The starting design is an 84-residue helical minibinder that sits against strands and loops of its target, the uncharacterized Bacillus anthracis protein pXO2-82/BXB0112/GBAA_pXO2_0112.

Target sequence, possibly a single domain: MSQNNFYMVEHVDQVKNEVHLSKYLFNKQVIVKVSEKEAAAYAEFMNGAVEHDSIPFVKYDEERGLICE

Starting binder sequence: SNVRRRILRLKFEKRNPRAAQYMVESMMENNDPKELIKDLKEEISSTEEDIEEYKELGDEETATLLKEFKERLEGILELVKAAQ

None of these binders has been made or assayed, and all structures and binding effects are computed predictions.

Helix 1 lays L8, R9 and F12 across a largely hydrophobic patch formed by target M8, Y24, L25, I55 and F57. On either side, binder R5 and R15 form salt bridges with target E10 and D53. Helix 2 covers target F6, helix 3 meets target F26 and N27, and helix 4 touches target L25. Each trial modifies the running best, initially this design, and substitutions carry forward only where stated.

## Trial 1: position 73

The substitution is L to M at position 73, where the helix 4 leucine rests against target L25. It is predicted to leave the interaction about as it is. Methionine keeps that contact, suggesting that a flexible hydrophobic side chain of similar size can stand in.

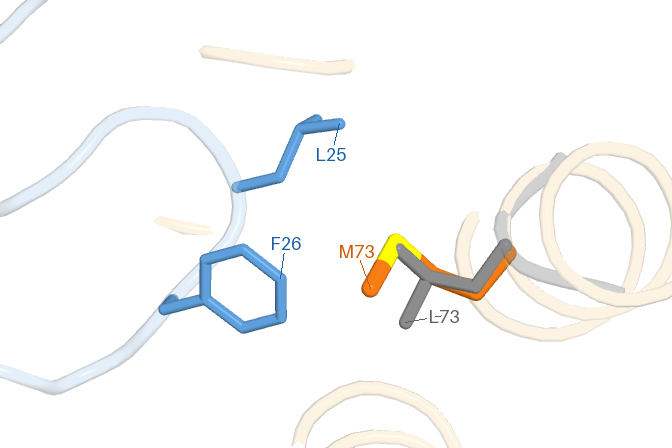
L to M at position 73, with the old side chain in gray, the new one in orange, and target L25 and F26 in blue. Each close-up shows one of several predicted models, with close polar atoms joined by dashes; the text goes by what most predictions agree on, which may be fewer bonds.

## Trial 2: position 13

E to M at position 13 replaces a helix 1 glutamate that hydrogen-bonds to target Y24. It yields a binder modelled as equivalent to the running best. Methionine lies against target L25 instead, and this nonpolar contact may offset the lost bond.

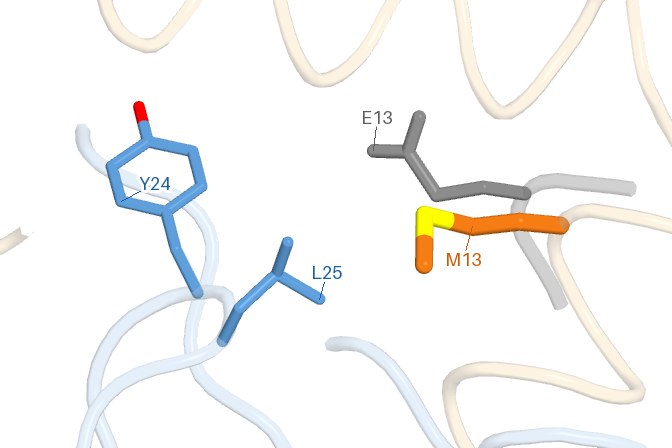
E to M at position 13, with target Y24 and L25.

## Trial 3: position 19

A to L at position 19 enlarges a helix 2 residue that has no lasting target contact. With leucine in place, the binder is expected to bind about the same. The larger side chain does not engage the target either, which probably explains why.

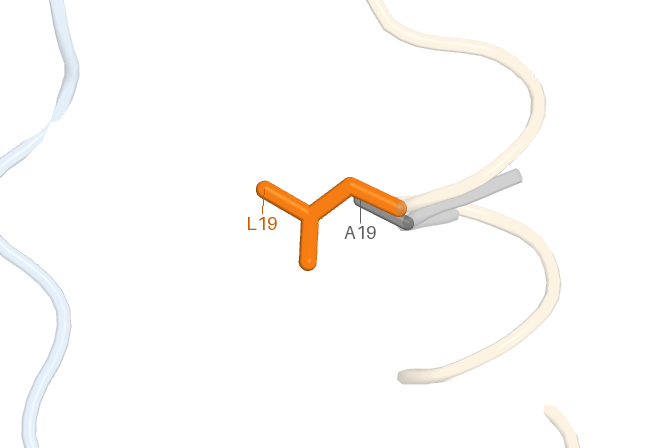
A to L at position 19, with no target residue near enough to draw.

## Trial 4: position 8

L to R at position 8 puts a charge where helix 1 packs against target M8 and I55. The resulting sequence is predicted to bind more loosely. Arginine leaves both residues and forms a salt bridge with target E10, apparently a poor exchange for hydrophobic packing.

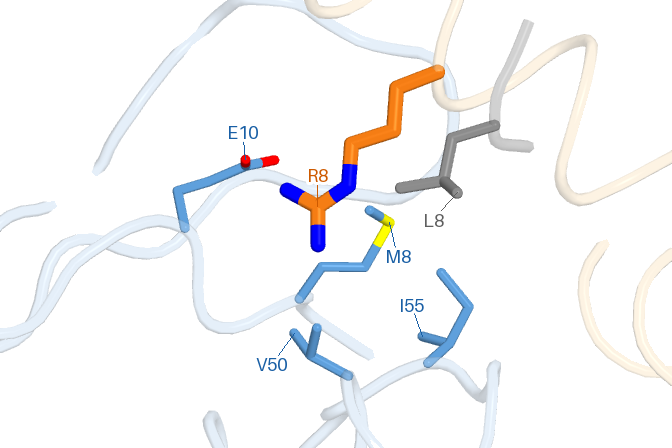
L to R at position 8, with target M8, E10, V50 and I55.

## Trial 5: positions 9, 18 and 60

This trial combines R to F at position 9, R to K at position 18 and E to L at position 60. Only binder R9 engages the target, touching its Y24 and L25 and hydrogen-bonding to its S22 and the backbone of its K23 and F26. Together, the substitutions leave the predicted interaction about as strong as before. The binder shifts, F9 meets target L25 and I55, and binder F12 and E13 lose target Y24. Gains and losses may cancel, though the individual effects cannot be separated.

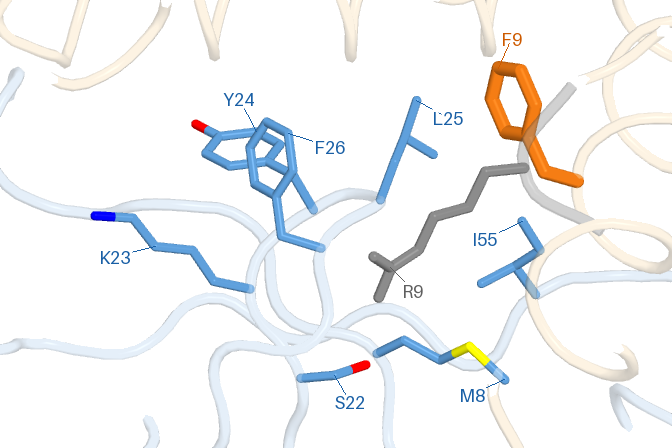
R to F at position 9, with target M8, S22 through F26, and I55.

## Trial 6: position 15

R to Y at position 15 replaces a helix 1 arginine that holds target D53 through a salt bridge and a hydrogen bond to its backbone. The substitution yields a looser binder in the model. Tyrosine finds no stable partner, and although binder K11 takes up target D53, a positive charge seems better placed at position 15.

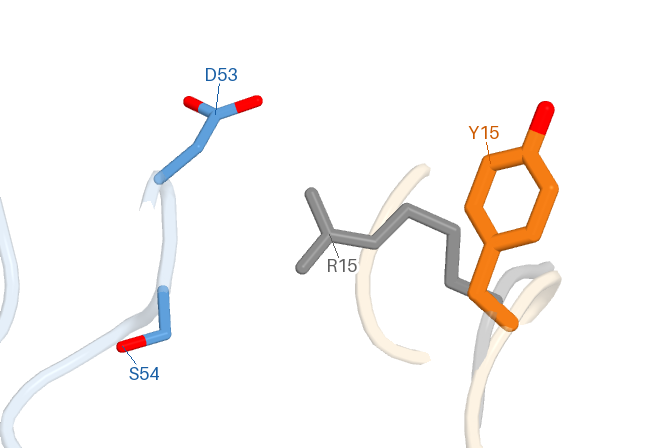
R to Y at position 15, with target D53 and S54.

## Trial 7: position 9

R to W at position 9 removes the arginine that lies along target S22 through F26. With tryptophan in place, the binder is predicted to bind better, and it becomes the running best. The indole packs against target L25 and F57, while binder S26 gains a hydrogen bond to target Y24 as binder E13 loses one. Covering this hydrophobic patch with a ring is probably worth more than the arginine's hydrogen bonds.

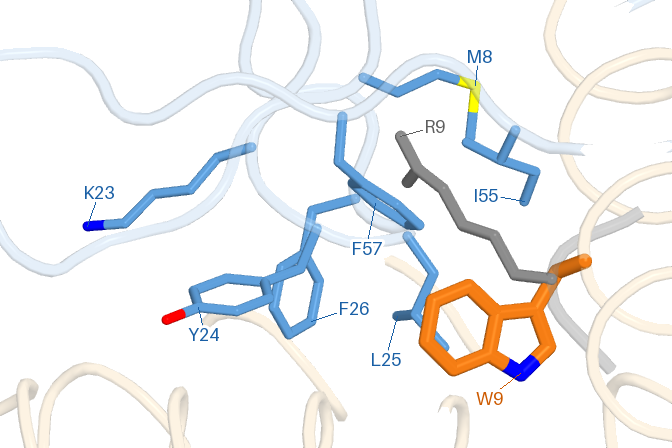
R to W at position 9, with target M8, K23 through F26, I55 and F57.

## Trial 8: positions 2, 12 and 73

The substitutions are N to Y at position 2, F to V at position 12 and L to M at position 73. Binder N2 touches target N27, F12 covers target I55 and F57, and L73 meets target L25. The sequence containing all three is predicted to bind far more loosely. Binder Y2 and M73 keep those partners, but V12 touches target S54 and I55, and both it and W9 lose target F57. Removing the ring is a plausible cause, although this trial does not isolate it.

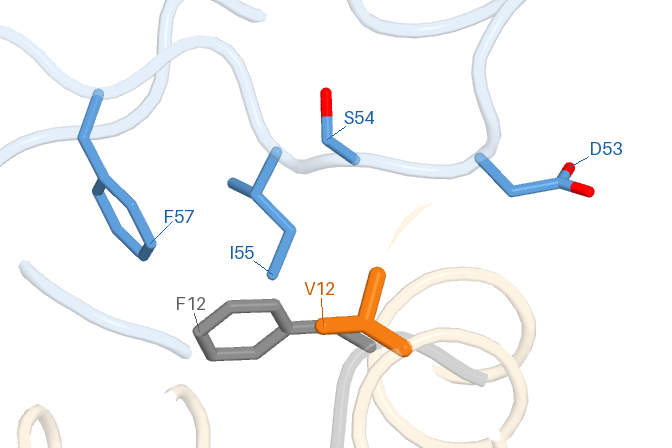
F to V at position 12, with target D53, S54, I55 and F57.

## Trial 9: position 12

F to L at position 12 changes only the residue covering target I55 and F57. Its predicted effect is to weaken the interaction greatly. Leucine still touches both, so its partners alone do not explain the loss. A broad, flat ring may fit this surface in a way that a branched side chain cannot.

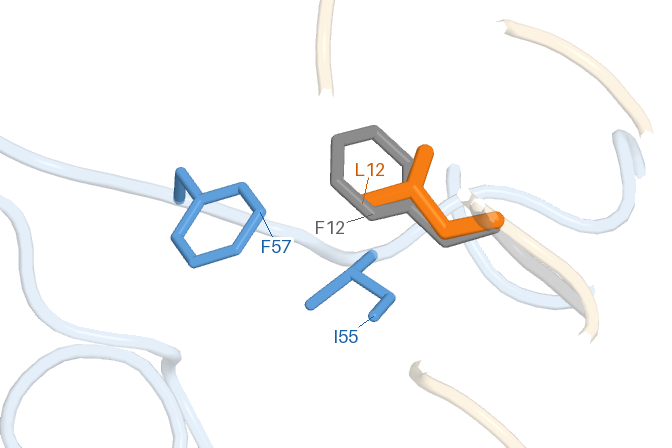
F to L at position 12, with target I55 and F57.

## Trial 10: positions 8, 9 and 15

Helix 1 receives L to K at position 8, W to F at position 9 and R to K at position 15. Beforehand, L8 only grazes target I55, W9 lies on target L25 and F57, and R15 pairs with target D53. The combination yields a binder predicted to be tighter, and all three substitutions carry forward.

Binder K8 packs against target M8 and I55, presumably through its hydrocarbon stem, and K15 retains the salt bridge. Binder F9 reaches target M8, Y24, L25 and F57. Elsewhere, binder F12 and E13 regain target Y24, and R4 pairs with target E10. The smaller ring may seat the helix better, but the gain belongs to the set.

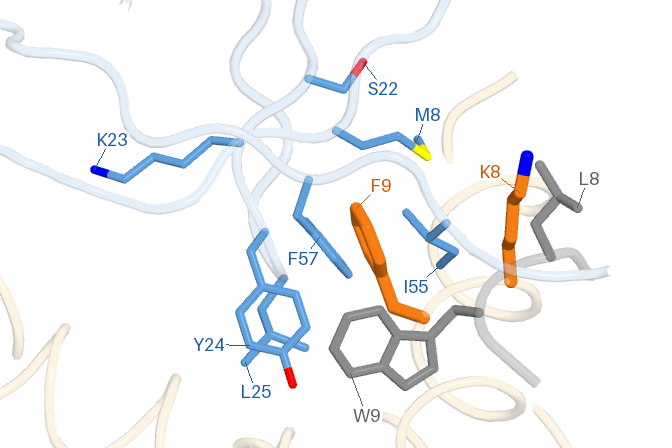
W to F at position 9 and L to K at position 8, with target M8, S22 through L25, I55 and F57.

## Trial 11: positions 5, 12 and 20

This trial makes R to H at position 5, F to W at position 12 and A to I at position 20. Binder R5 engages target E10, S22 and Q29, F12 covers target Y24, I55 and F57, and A20 brushes target Y24. With these substitutions in place, the binder is expected to bind much worse. Binder H5 touches target M8 and has a hydrogen bond to target E10 in place of the salt bridge. Binder W12 trades target Y24 for S54, I20 makes no lasting contact, and K8 loses its packing. Lost charge and excess bulk could both contribute.

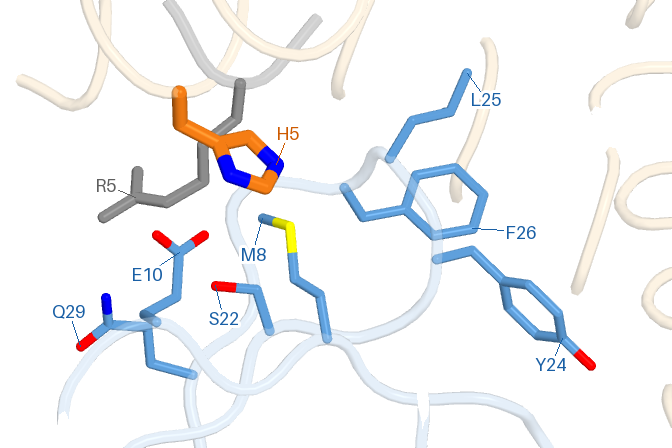
R to H at position 5, with target residues including M8, E10, S22 and Q29.

## Trial 12: position 8

K to R at position 8 conserves the charge of a residue lying against target M8 and I55. The sequence containing it binds more loosely in the prediction. Arginine keeps both contacts, while binder R4 loses its salt bridge to target E10. The cause is unclear from the contacts, but both arginine trials here suggest that a guanidinium group suits this site poorly.

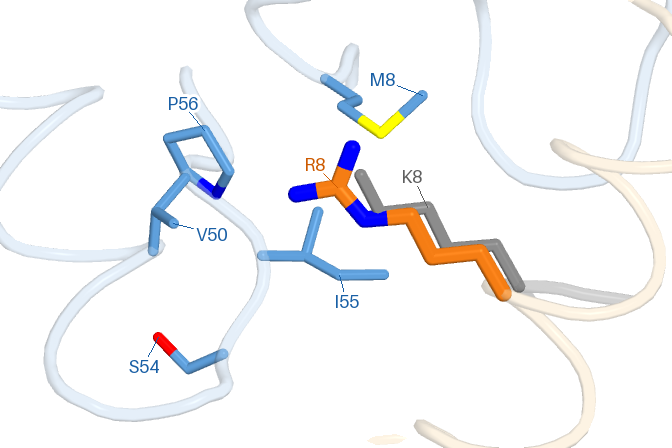
K to R at position 8, with target M8, V50, S54, I55 and P56.

## Trial 13: position 56

E to R at position 56 reverses a charge on helix 3, at a residue without steady target contact. The substitution is predicted to leave the interaction essentially unchanged. Arginine also stays clear of the target. The salt bridge between binder R4 and target E10 disappears again, suggesting that it is dispensable.

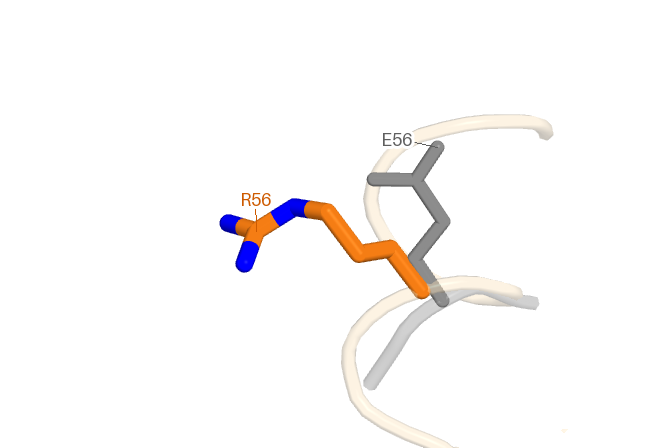
E to R at position 56, with no target residue near enough to draw.

## Trial 14: position 9

F to M at position 9 replaces the ring that covers target M8, Y24, L25 and F57. It yields a binder computed to be looser. Methionine touches all of these and target I55 too, but binder F12 and E13 no longer pack against target Y24. A flexible chain may support the neighbouring packing less well than a ring.

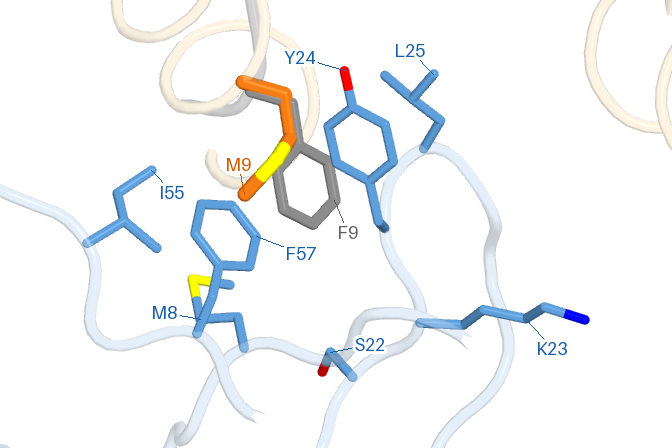
F to M at position 9, with target M8, S22 through L25, I55 and F57.

## Trial 15: position 31

N to Y at position 31 alters a loop residue that hydrogen-bonds to target N5. With tyrosine in place, predicted binding stays about the same. It lies against target S2 and K23 and hydrogen-bonds to the latter, apparently exchanging one set of contacts for another of similar value.

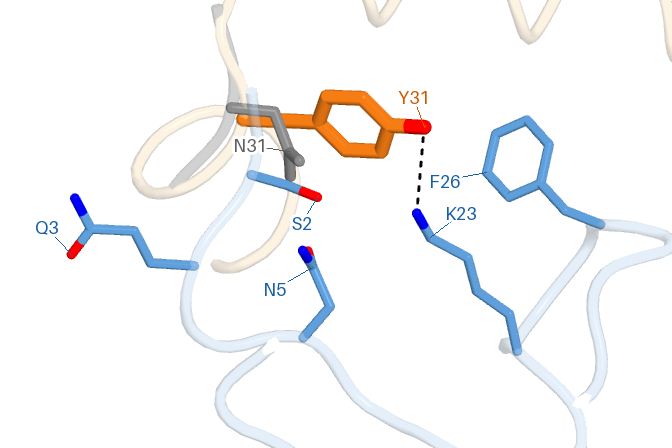
N to Y at position 31, with target S2, Q3, N5, K23 and F26.

## Trial 16: positions 2, 9 and 39

The substitutions are N to T at position 2, F to V at position 9 and D to V at position 39. Binder N2 touches target N27, F9 covers the hydrophobic patch, and D39 on helix 3 meets target F26. This sequence is predicted to bind about as tightly as the running best. Binder V9 retains only target M8 and Y24, T2 adds a hydrogen bond to target N27, and V39 offers target F26 a nonpolar neighbour. The latter two may compensate for the missing ring, so valine alone at position 9 cannot be assumed harmless.

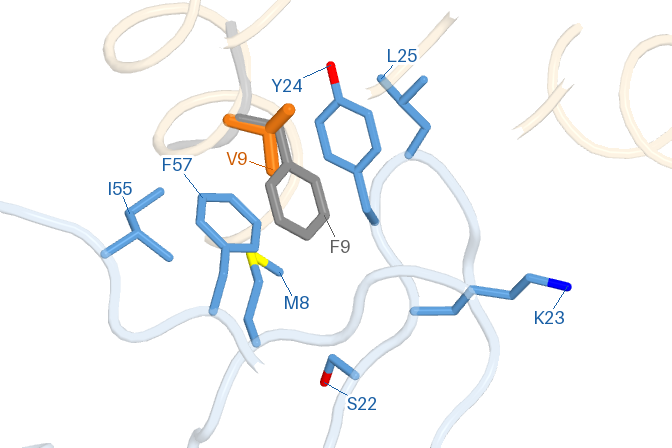
F to V at position 9, with target M8, S22 through L25, I55 and F57.

## Trial 17: position 26

S to D at position 26 adds a negative charge where helix 2 rests on target F6. It is predicted to strengthen the interaction slightly and is carried forward. Aspartate keeps that contact and forms a salt bridge with target K59, the likely source of the small gain.

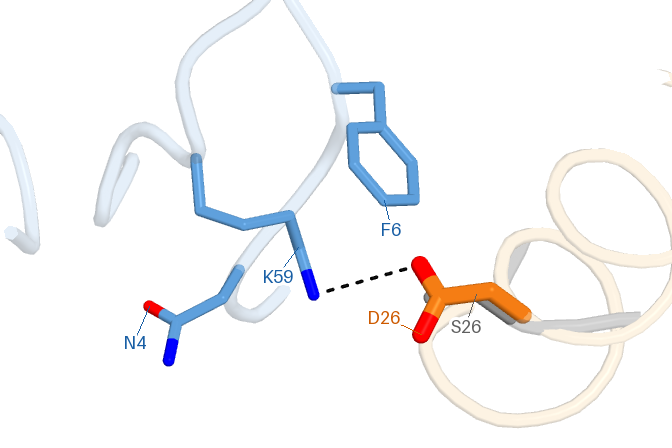
S to D at position 26, with target N4, F6 and K59.

## Trial 18: position 76

I to W at position 76 enlarges a helix 4 residue that just reaches target L25. It yields a far looser binder in the model. Tryptophan does pack against target L25, but binder R5 gives up target S22 and Q29 for target L25 and N27. The bulky ring may crowd this target loop and disturb its fit with helix 1.

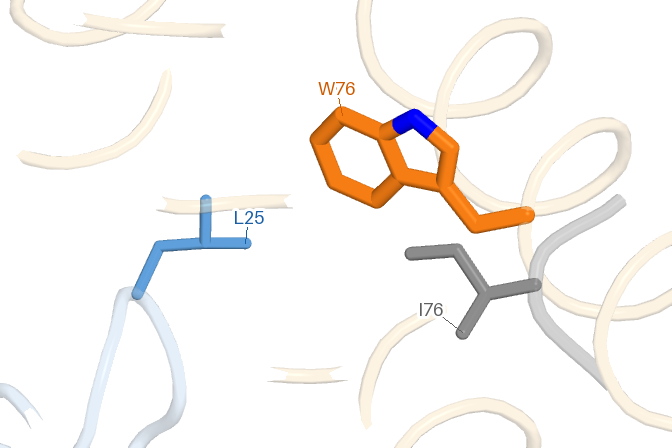
I to W at position 76, with target L25.

## The resulting design

The overall best is the design from trial 17: SNVRRRIKFLKFEKKNPRAAQYMVEDMMENNDPKELIKDLKEEISSTEEDIEEYKELGDEETATLLKEFKERLEGILELVKAAQ

Relative to the start, it carries L to K at position 8, R to F at position 9, R to K at position 15 and S to D at position 26. It is predicted to bind far better than the starting design, and its interface is modelled with confidence.

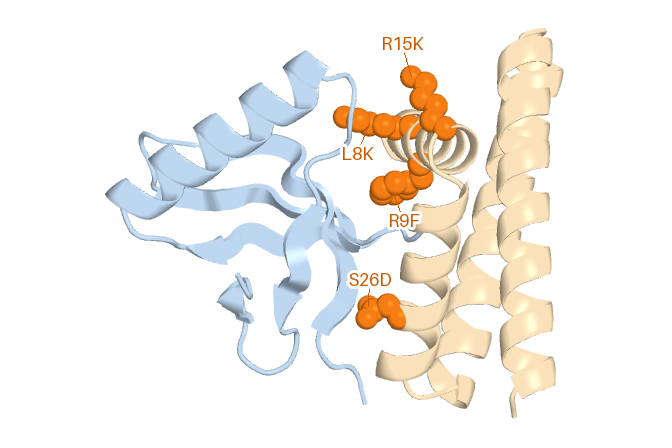
The whole final complex, with the target in pale blue, the binder in pale orange and the side chains that differ from the start as orange spheres.

The predictions favor aromatic side chains at binder positions 9 and 12, covering target M8, Y24, L25, I55 and F57. Phenylalanine serves at both, and position 12 appears especially demanding. Around this core, they favor lysine at position 8, a positive residue at position 15 for target D53 and, modestly, aspartate at position 26 for target K59. The best design also retains binder R5 against target E10, binder Y22 and M23 over target F6, and binder M27, L36 and L40 around target F26, although no trial isolates their contributions.

The predictions argue against arginine at position 8, methionine at position 9, leucine at position 12, tyrosine at position 15 and tryptophan at position 76. Valine and tryptophan at position 12 are also suspect, though each appears only alongside other substitutions.